Q: The target is muconolactone Delta-isomerase: MALFHVRMDVAIPRDLDPKVRDETIAKEKAYSQELQRSGKWPEIWRIVGQYSNISIFDVESADELHEILWNLPLFPYMNIEIMPLTKHGSDVK

The starting binder is a nanobody: QVQLVESGGGLVQAGGSLRLSCAASGFTFSSYDMAWYRQAPGKEREWVAAISSSGRTAKYADSVKGRFTISRDNAKNTVYLQMNSLKPEDTAVYYCYVITPDGYWGQGTQVTVSA

The predicted pose of the binder on its target:
């Protein structure tokens, strides 16, 4: 398994059809919740005051992370920053 | 057209076992993680287990760990849920689910565990 820190900054165009916007947001929420429940997306945190998150992904590979992020319904409106992680020597677990 | 067809449900006494199957068609089965959910009467659908596309990694809800085993056969486009040591609180309709942005559900199969 491979761990990744991912920052997602979302900027949905103000002129996007409200129906399309609402449907896309609903799909995003449902997909992310399924991935969280299945253990692929163990952490998601609101960046205070921003339509942005810091997330931790626990996936089989960088290819799998890429496919997940690429298929996010809000992907066209995101800037995504990725930092690969590994276990720290000071971790007591 | 994506189709998920669950089978193997039924009535079983507490402590018994059932094996559920979900036959999948209409998509590249081996490319997607799969999950089982269940819904008891009057309750929200709850996640039970998930399995990676390769079948190498499985995750379980705390309520079923050690009793249920999810598996898949990519050659047969089928995902399984082996349910052992069944309890009355496991009574629910069990649903197969494809983990995608669009998400697809099966029709469900009833599992009833009598005391």
């Amino acid at each position: 398994m491979a761990l990744f820190h991912v920052r997602m900054d979302v900027a949905i165009p103000r002129d996007l059809d409200p129906k399309v916007r609402d449907e896309t947001i609903a799909k995003e929420k449902a997909y992310s919740q399924e991935l969280q429940r299945s253990g692929k997306w163990p952490e998601i945190w609101r960046i205070v005051g921003q339509y942005s998150n810091i997330s931790i992904f626990d996936v089989e590979s960088a290819d799998e992370l890429h496919e997940i992020l690429w298929n996010l319904p809000l992907f066209p409106y995101m800037n995504i920053e990725i930092m690969p992680l590994t276990k720290h020597g000071s971790d007591v677990k | 057209q994506v189709q998920l067809v669950e089978s193997g449900g039924g009535l079983v006494q507490a402590g018994g076992s059932l094996r559920l199957s979900c036959a999948a068609s209409g998509f590249t089965f081996s490319s997607y993680d799969m999950a089982w959910y269940r819904q008891a009467p009057g309750k929200e659908r709850e996640w039970v287990a998930a399995i990676s596309s390769s079948g190498r990694t499985a995750k379980y809800a705390d309520s079923v760990k050690g009793r249920f085993t999810i598996s898949r056969d990519n050659a047969k486009n089928t995902v399984y849920l082996q349910m052992n040591s069944l309890k009355p609180e496991d009574t629910a309709v069990y649903y197969c689910y494809v983990i995608t942005p669009d998400g697809y559900w099966g029709q469900g199969t009833q599992v009833t565990v009598s005391a």

How does it sit on the target?

A: It has no reliably predicted placement. Every structure and verdict on binding here comes from computation, not measurement. Residues are numbered sequentially along each chain, not by an antibody scheme.

Q: What happens with R to G at position 56, in the binder's CDR2?

A: R56 has no assignable contacts, and the variant underperforms in silico. It too lacks a clear pose, so contacts cannot explain why. The start remains the template, the best design so far, on which each variant is built and judged.

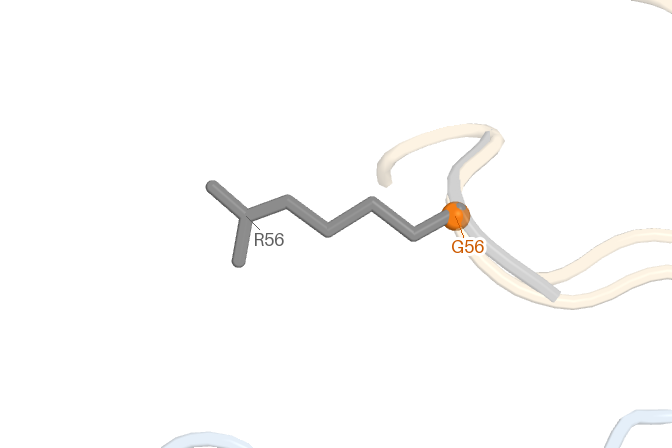
R to G at position 56, old binder overlaid on the new pose, shows the old side chain gray and the new orange, with no target residue (otherwise blue) in range. Dashes in these pictures mark polar contacts in a single prediction; a bond that most other predictions lack is treated as absent in the text.

Q: And I to E at position 99, in CDR3?

A: I99 likewise has no definable partners. The swap is predicted to be harmful, with no settled structure to suggest a cause.

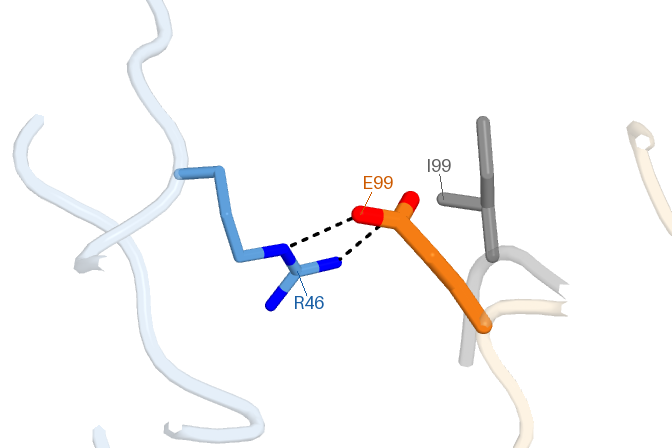
I to E at position 99, old binder overlaid on the new pose, with target R46.

Q: What about D to G at position 102, also in CDR3?

A: D102 has no known contacts. This variant strongly outperforms in silico and becomes the template. The binder now adopts a definite pose, although G102 makes no consistent target contact. Removing a charge or freeing the backbone may help the loop settle.

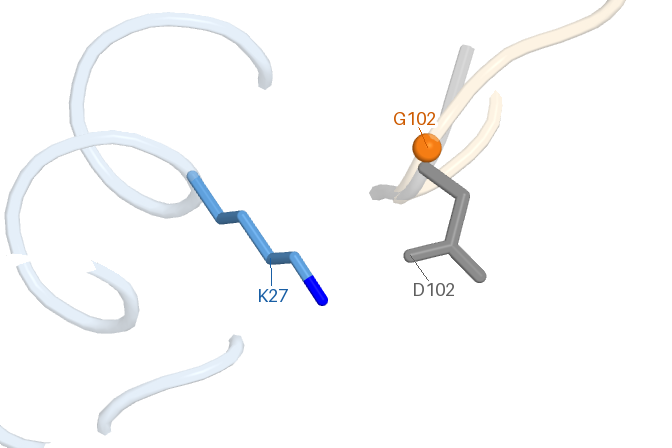
D to G at position 102, with target K27.

Q: On that template, how does R to V at position 56 fare?

A: R56 rests against target M1 and forms salt bridges with target D58 and E60. The swap is predicted to be very damaging. The pose becomes uncertain, plausibly because short, neutral valine cannot pair with those acids.

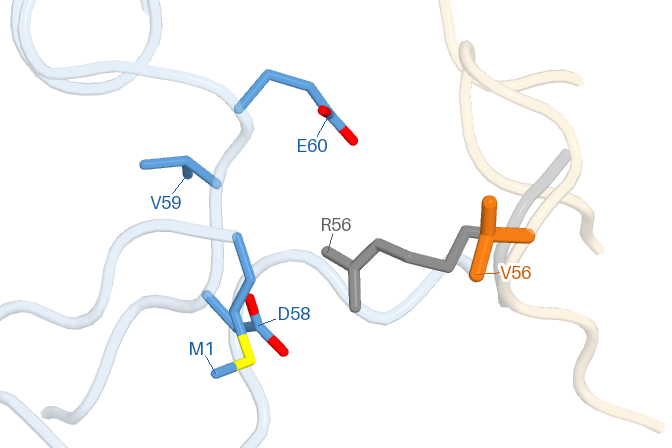
R to V at position 56, overlaid on the earlier pose, with target M1, D58, V59 and E60.

Q: And S to N at position 52, in CDR2?

A: S52 grazes target S38 and K40. The variant underperforms in silico. N52 grazes only S38, and binder R56 loses its bridge to target D58, suggesting that the larger side chain shifts the loop.

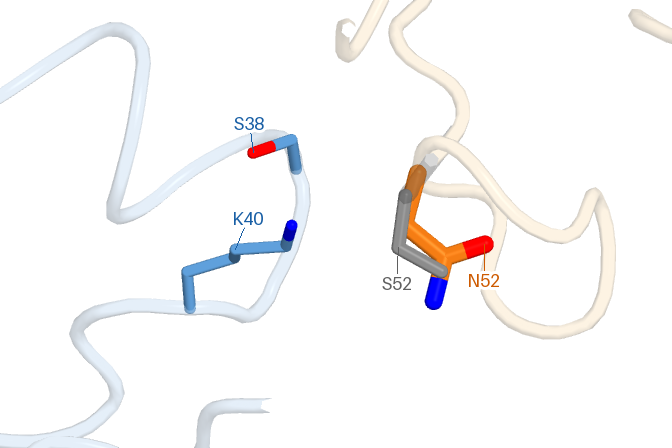
S to N at position 52, with target S38 and K40.

Q: Next door, what does S to Q at position 53 do?

A: S53 hydrogen-bonds to target K40. Replacing it is predicted to be very harmful. No dependable pose remains, and glutamine may be too long to reproduce that bond.

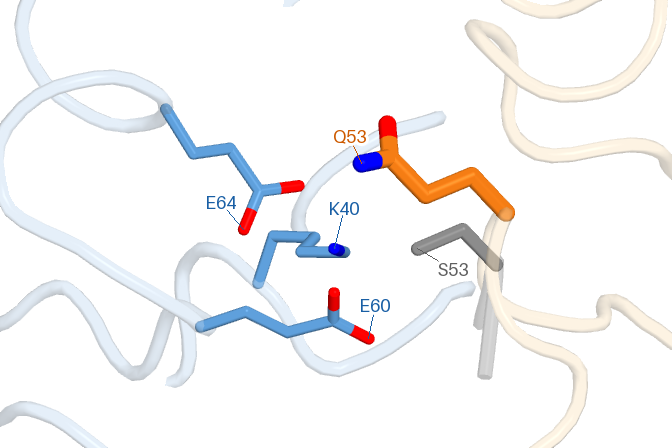
S to Q at position 53, with target K40, E60 and E64.

Q: What about S to K at position 31, in CDR1, with S to A at position 54, in CDR2?

A: S31 has no lasting contact, while S54 hydrogen-bonds to target E60. The pair is predicted to be advantageous, and both enter the template. K31 forms a salt bridge with target E67, while A54 only brushes E60. The new charge pair may outweigh the lost bond, but neither swap is tested alone.

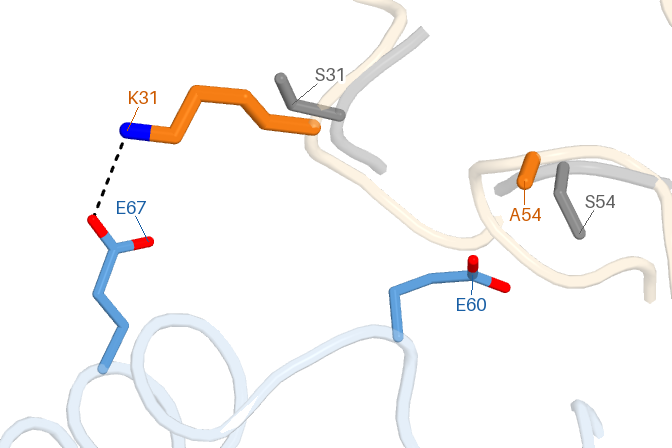
S to K at position 31 and S to A at position 54, with target E60 and E67.

Q: And I to L at position 99?

A: I99 now nestles against Y31, E34 and L35 on a target helix. The variant underperforms badly in silico and has no clear placement. Leucine is similarly hydrophobic, so isoleucine's branching probably matters.

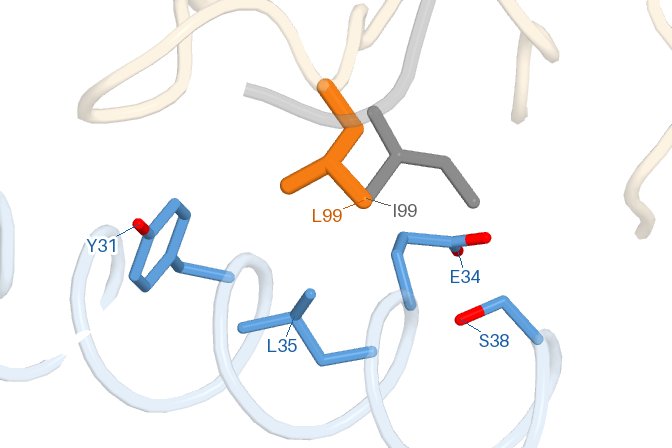
I to L at position 99, with target Y31, E34, L35 and S38.

Q: Suppose S to T at position 53 comes with A to S at position 54?

A: S53 bonds to target K40, and A54 brushes target E60. Together the swaps are predicted to be very damaging. Both new residues merely skim E60, and the K40 bond disappears. Binder A50 and I99 lose packing against target R37 and Y31 respectively, while binder K59 gains it against target S38 and G39. The interface seems to shift, though neither swap can be singled out.

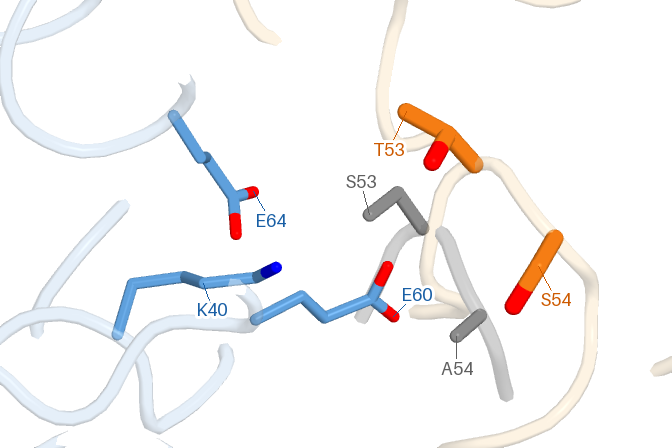
S to T at position 53 and A to S at position 54, with target K40, E60 and E64.

Q: How about A to H at position 50 with A to R at position 54, both in CDR2?

A: A50 lies against target R37 and S38, and A54 lightly meets target E60. The combination is predicted to be highly harmful, leaving the pose unresolved. Either larger side chain could crowd the interface.

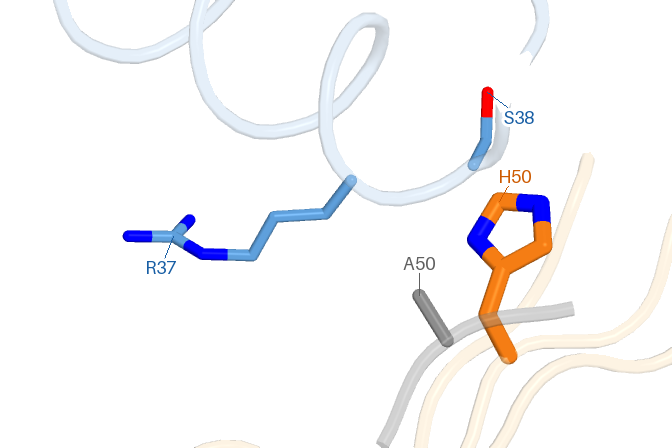
A to H at position 50, with target R37 and S38.

Q: And P to M at position 101, in CDR3?

A: P101 sits against target Y31 and N71. The variant underperforms severely in silico and cannot be reliably placed. Proline's ring may hold a loop shape that flexible methionine cannot.

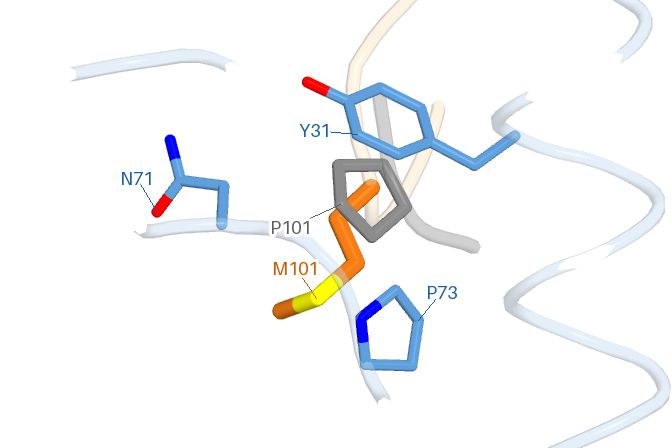
P to M at position 101, with target Y31, N71 and P73.

Q: What of D to S at position 33, in CDR1, plus T to L at position 100, in CDR3?

A: D33 presses against target S38 and K40, hydrogen-bonding to the first and salt-bridging the second, though it lies near the like charge of target E64. T100 skims target Y31 and E34. The pair is predicted to be very damaging, and no trustworthy pose emerges. Losing the aspartate's bonds is a plausible cause, but leucine may contribute.

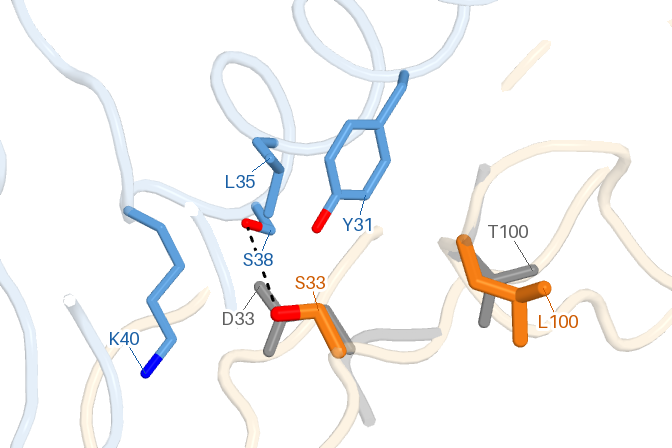
D to S at position 33 and T to L at position 100, with target Y31, L35, S38 and K40.

Q: How does K to S at position 59, in CDR2, fare?

A: K59 hydrogen-bonds to the backbone of target Q36 and leans on target R37. The swap is predicted to be helpful and joins the template. S59 bonds to the target backbone at R37, and binder T57 gains a bond to it at S38. A shorter side chain probably lets this stretch draw closer.

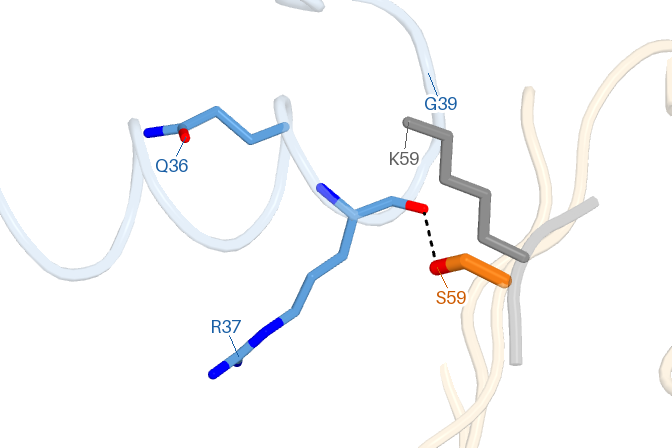
K to S at position 59, with target Q36, R37 and G39.

Q: And P to F at position 101?

A: In this template, P101 fits against target Y31, N71 and P73. The variant underperforms in silico, and F101 keeps only P73. Binder T57 trades its backbone bond for packing against target G39, while binder R56 and I99 lose packing against target M1 and Y31 respectively. Proline's compact, rigid shape again seems to matter.

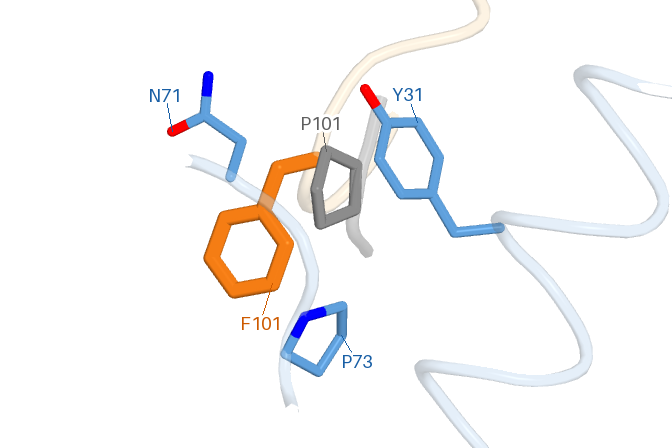
P to F at position 101, with target Y31, N71 and P73.

Q: What about S to R at position 52?

A: S52 still grazes target S38 and K40. The swap is predicted to be very harmful. R52 lies along K40 and bonds to the backbone of target D58, and binder D33 is no longer close to target E64, but binder T57 loses its backbone bond. As with asparagine, extra bulk may displace neighbours.

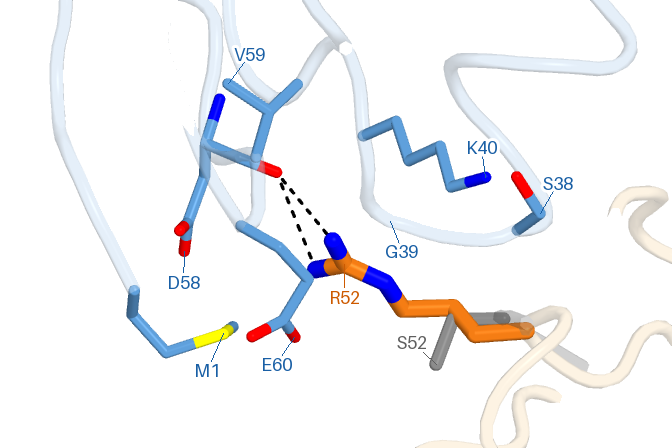
S to R at position 52, with target M1, S38, G39, K40, D58, V59 and E60.

Q: And S to W at position 59?

A: S59 bonds to the backbone of target R37. The variant underperforms heavily in silico, with no settled pose. Tryptophan is probably too bulky for so close an approach.

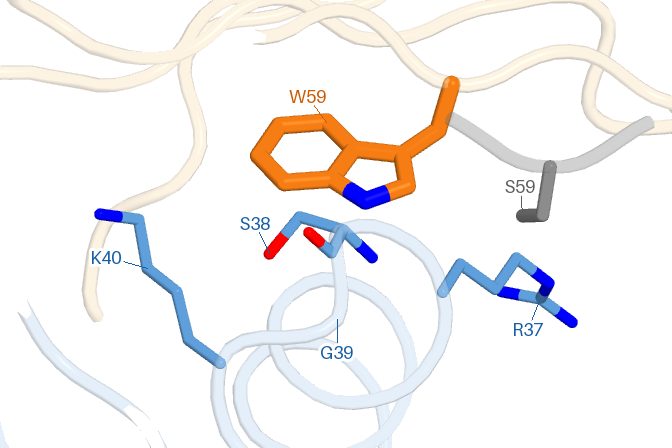
S to W at position 59, with target R37, S38, G39 and K40.

Q: What does I to H at position 51, in CDR2, do?

A: I51 has only glancing contact with target S38. The swap is predicted to be highly damaging. H51 keeps that contact and binder A54 gains packing against target E60, so the contacts do not explain it. Isoleucine may support the nanobody's own fold.

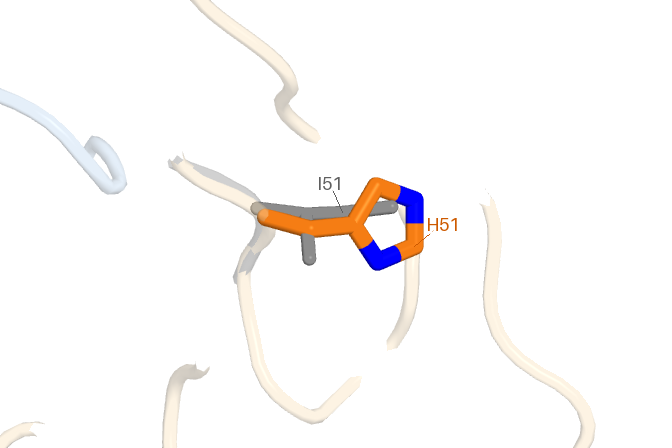
I to H at position 51, with no target residue near enough to draw.

Q: And T to Y at position 100?

A: T100 skims target Y31 and E34. The swap is predicted to be tolerated, faring about the same, and the template keeps threonine. Y100 skims those residues and target N71, suggesting room for a ring but little to gain.

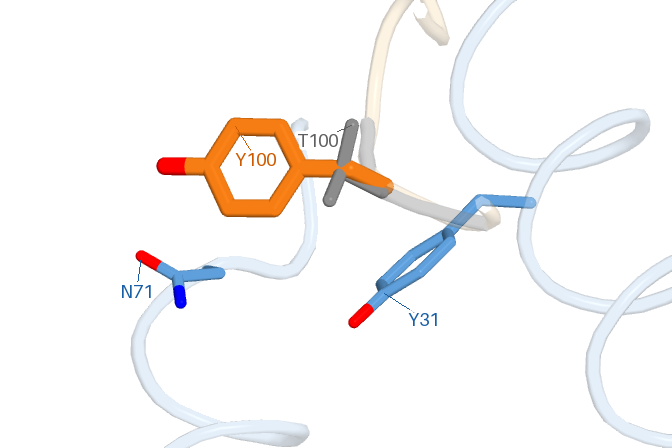
T to Y at position 100, with target Y31 and N71.

Q: What about A to H at position 50 with I to H at position 99?

A: A50 rests on target R37 and S38, and I99 on target Y31, E34 and L35. The variant underperforms sharply in silico and loses its defined pose. A polar ring could disrupt either snug site, and the effects cannot be separated.

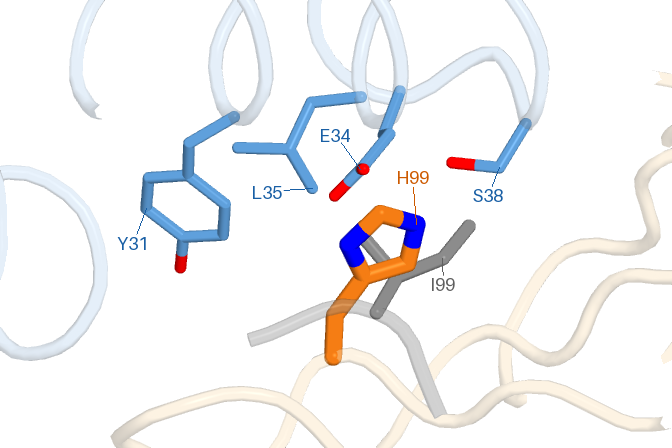
I to H at position 99, overlaid on the earlier pose, with target Y31, E34, L35 and S38.

Q: Which design is best overall?

A: It carries S to K at position 31, S to A at position 54, K to S at position 59 and D to G at position 102: QVQLVESGGGLVQAGGSLRLSCAASGFTFSKYDMAWYRQAPGKEREWVAAISSAGRTASYADSVKGRFTISRDNAKNTVYLQMNSLKPEDTAVYYCYVITPGGYWGQGTQVTVSA

It far outperforms the start in silico, with a confidently predicted interface.

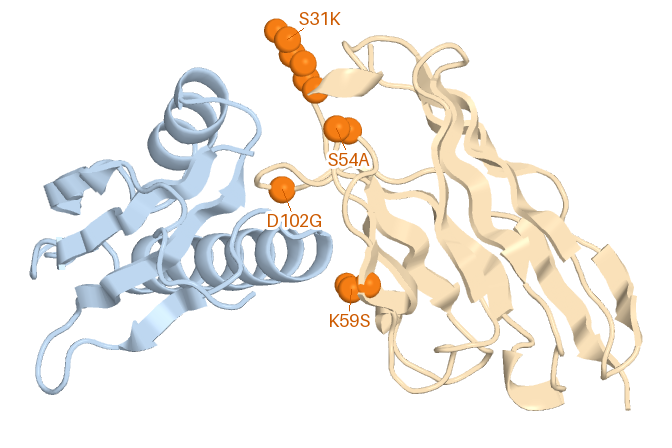
The final complex, with the target pale blue, the binder pale orange and side chains that differ from the start as orange spheres.

Q: What does this target want from a binder?

A: The predictions favor a close fit along target residues 31 to 40. Binder I99 and P101 supply shaped hydrophobic packing around target Y31, while binder Y97 hydrogen-bonds to target E34 and framework W47 rests on target R37. Small binder residues suit the close approach: alanine at 50 and serine at 52, 53 and 59, with T57 and S59 bonding to the target backbone. Complementary charges pair binder D33 with target K40 and binder R56 with target E60.

They also favor binder G102 over aspartate, and K31 with A54 as a pair. They disfavor added bulk at 52, 53 or 59, losing R56, and the replacements tried for I51, I99 and P101, even one as mild as leucine at 99.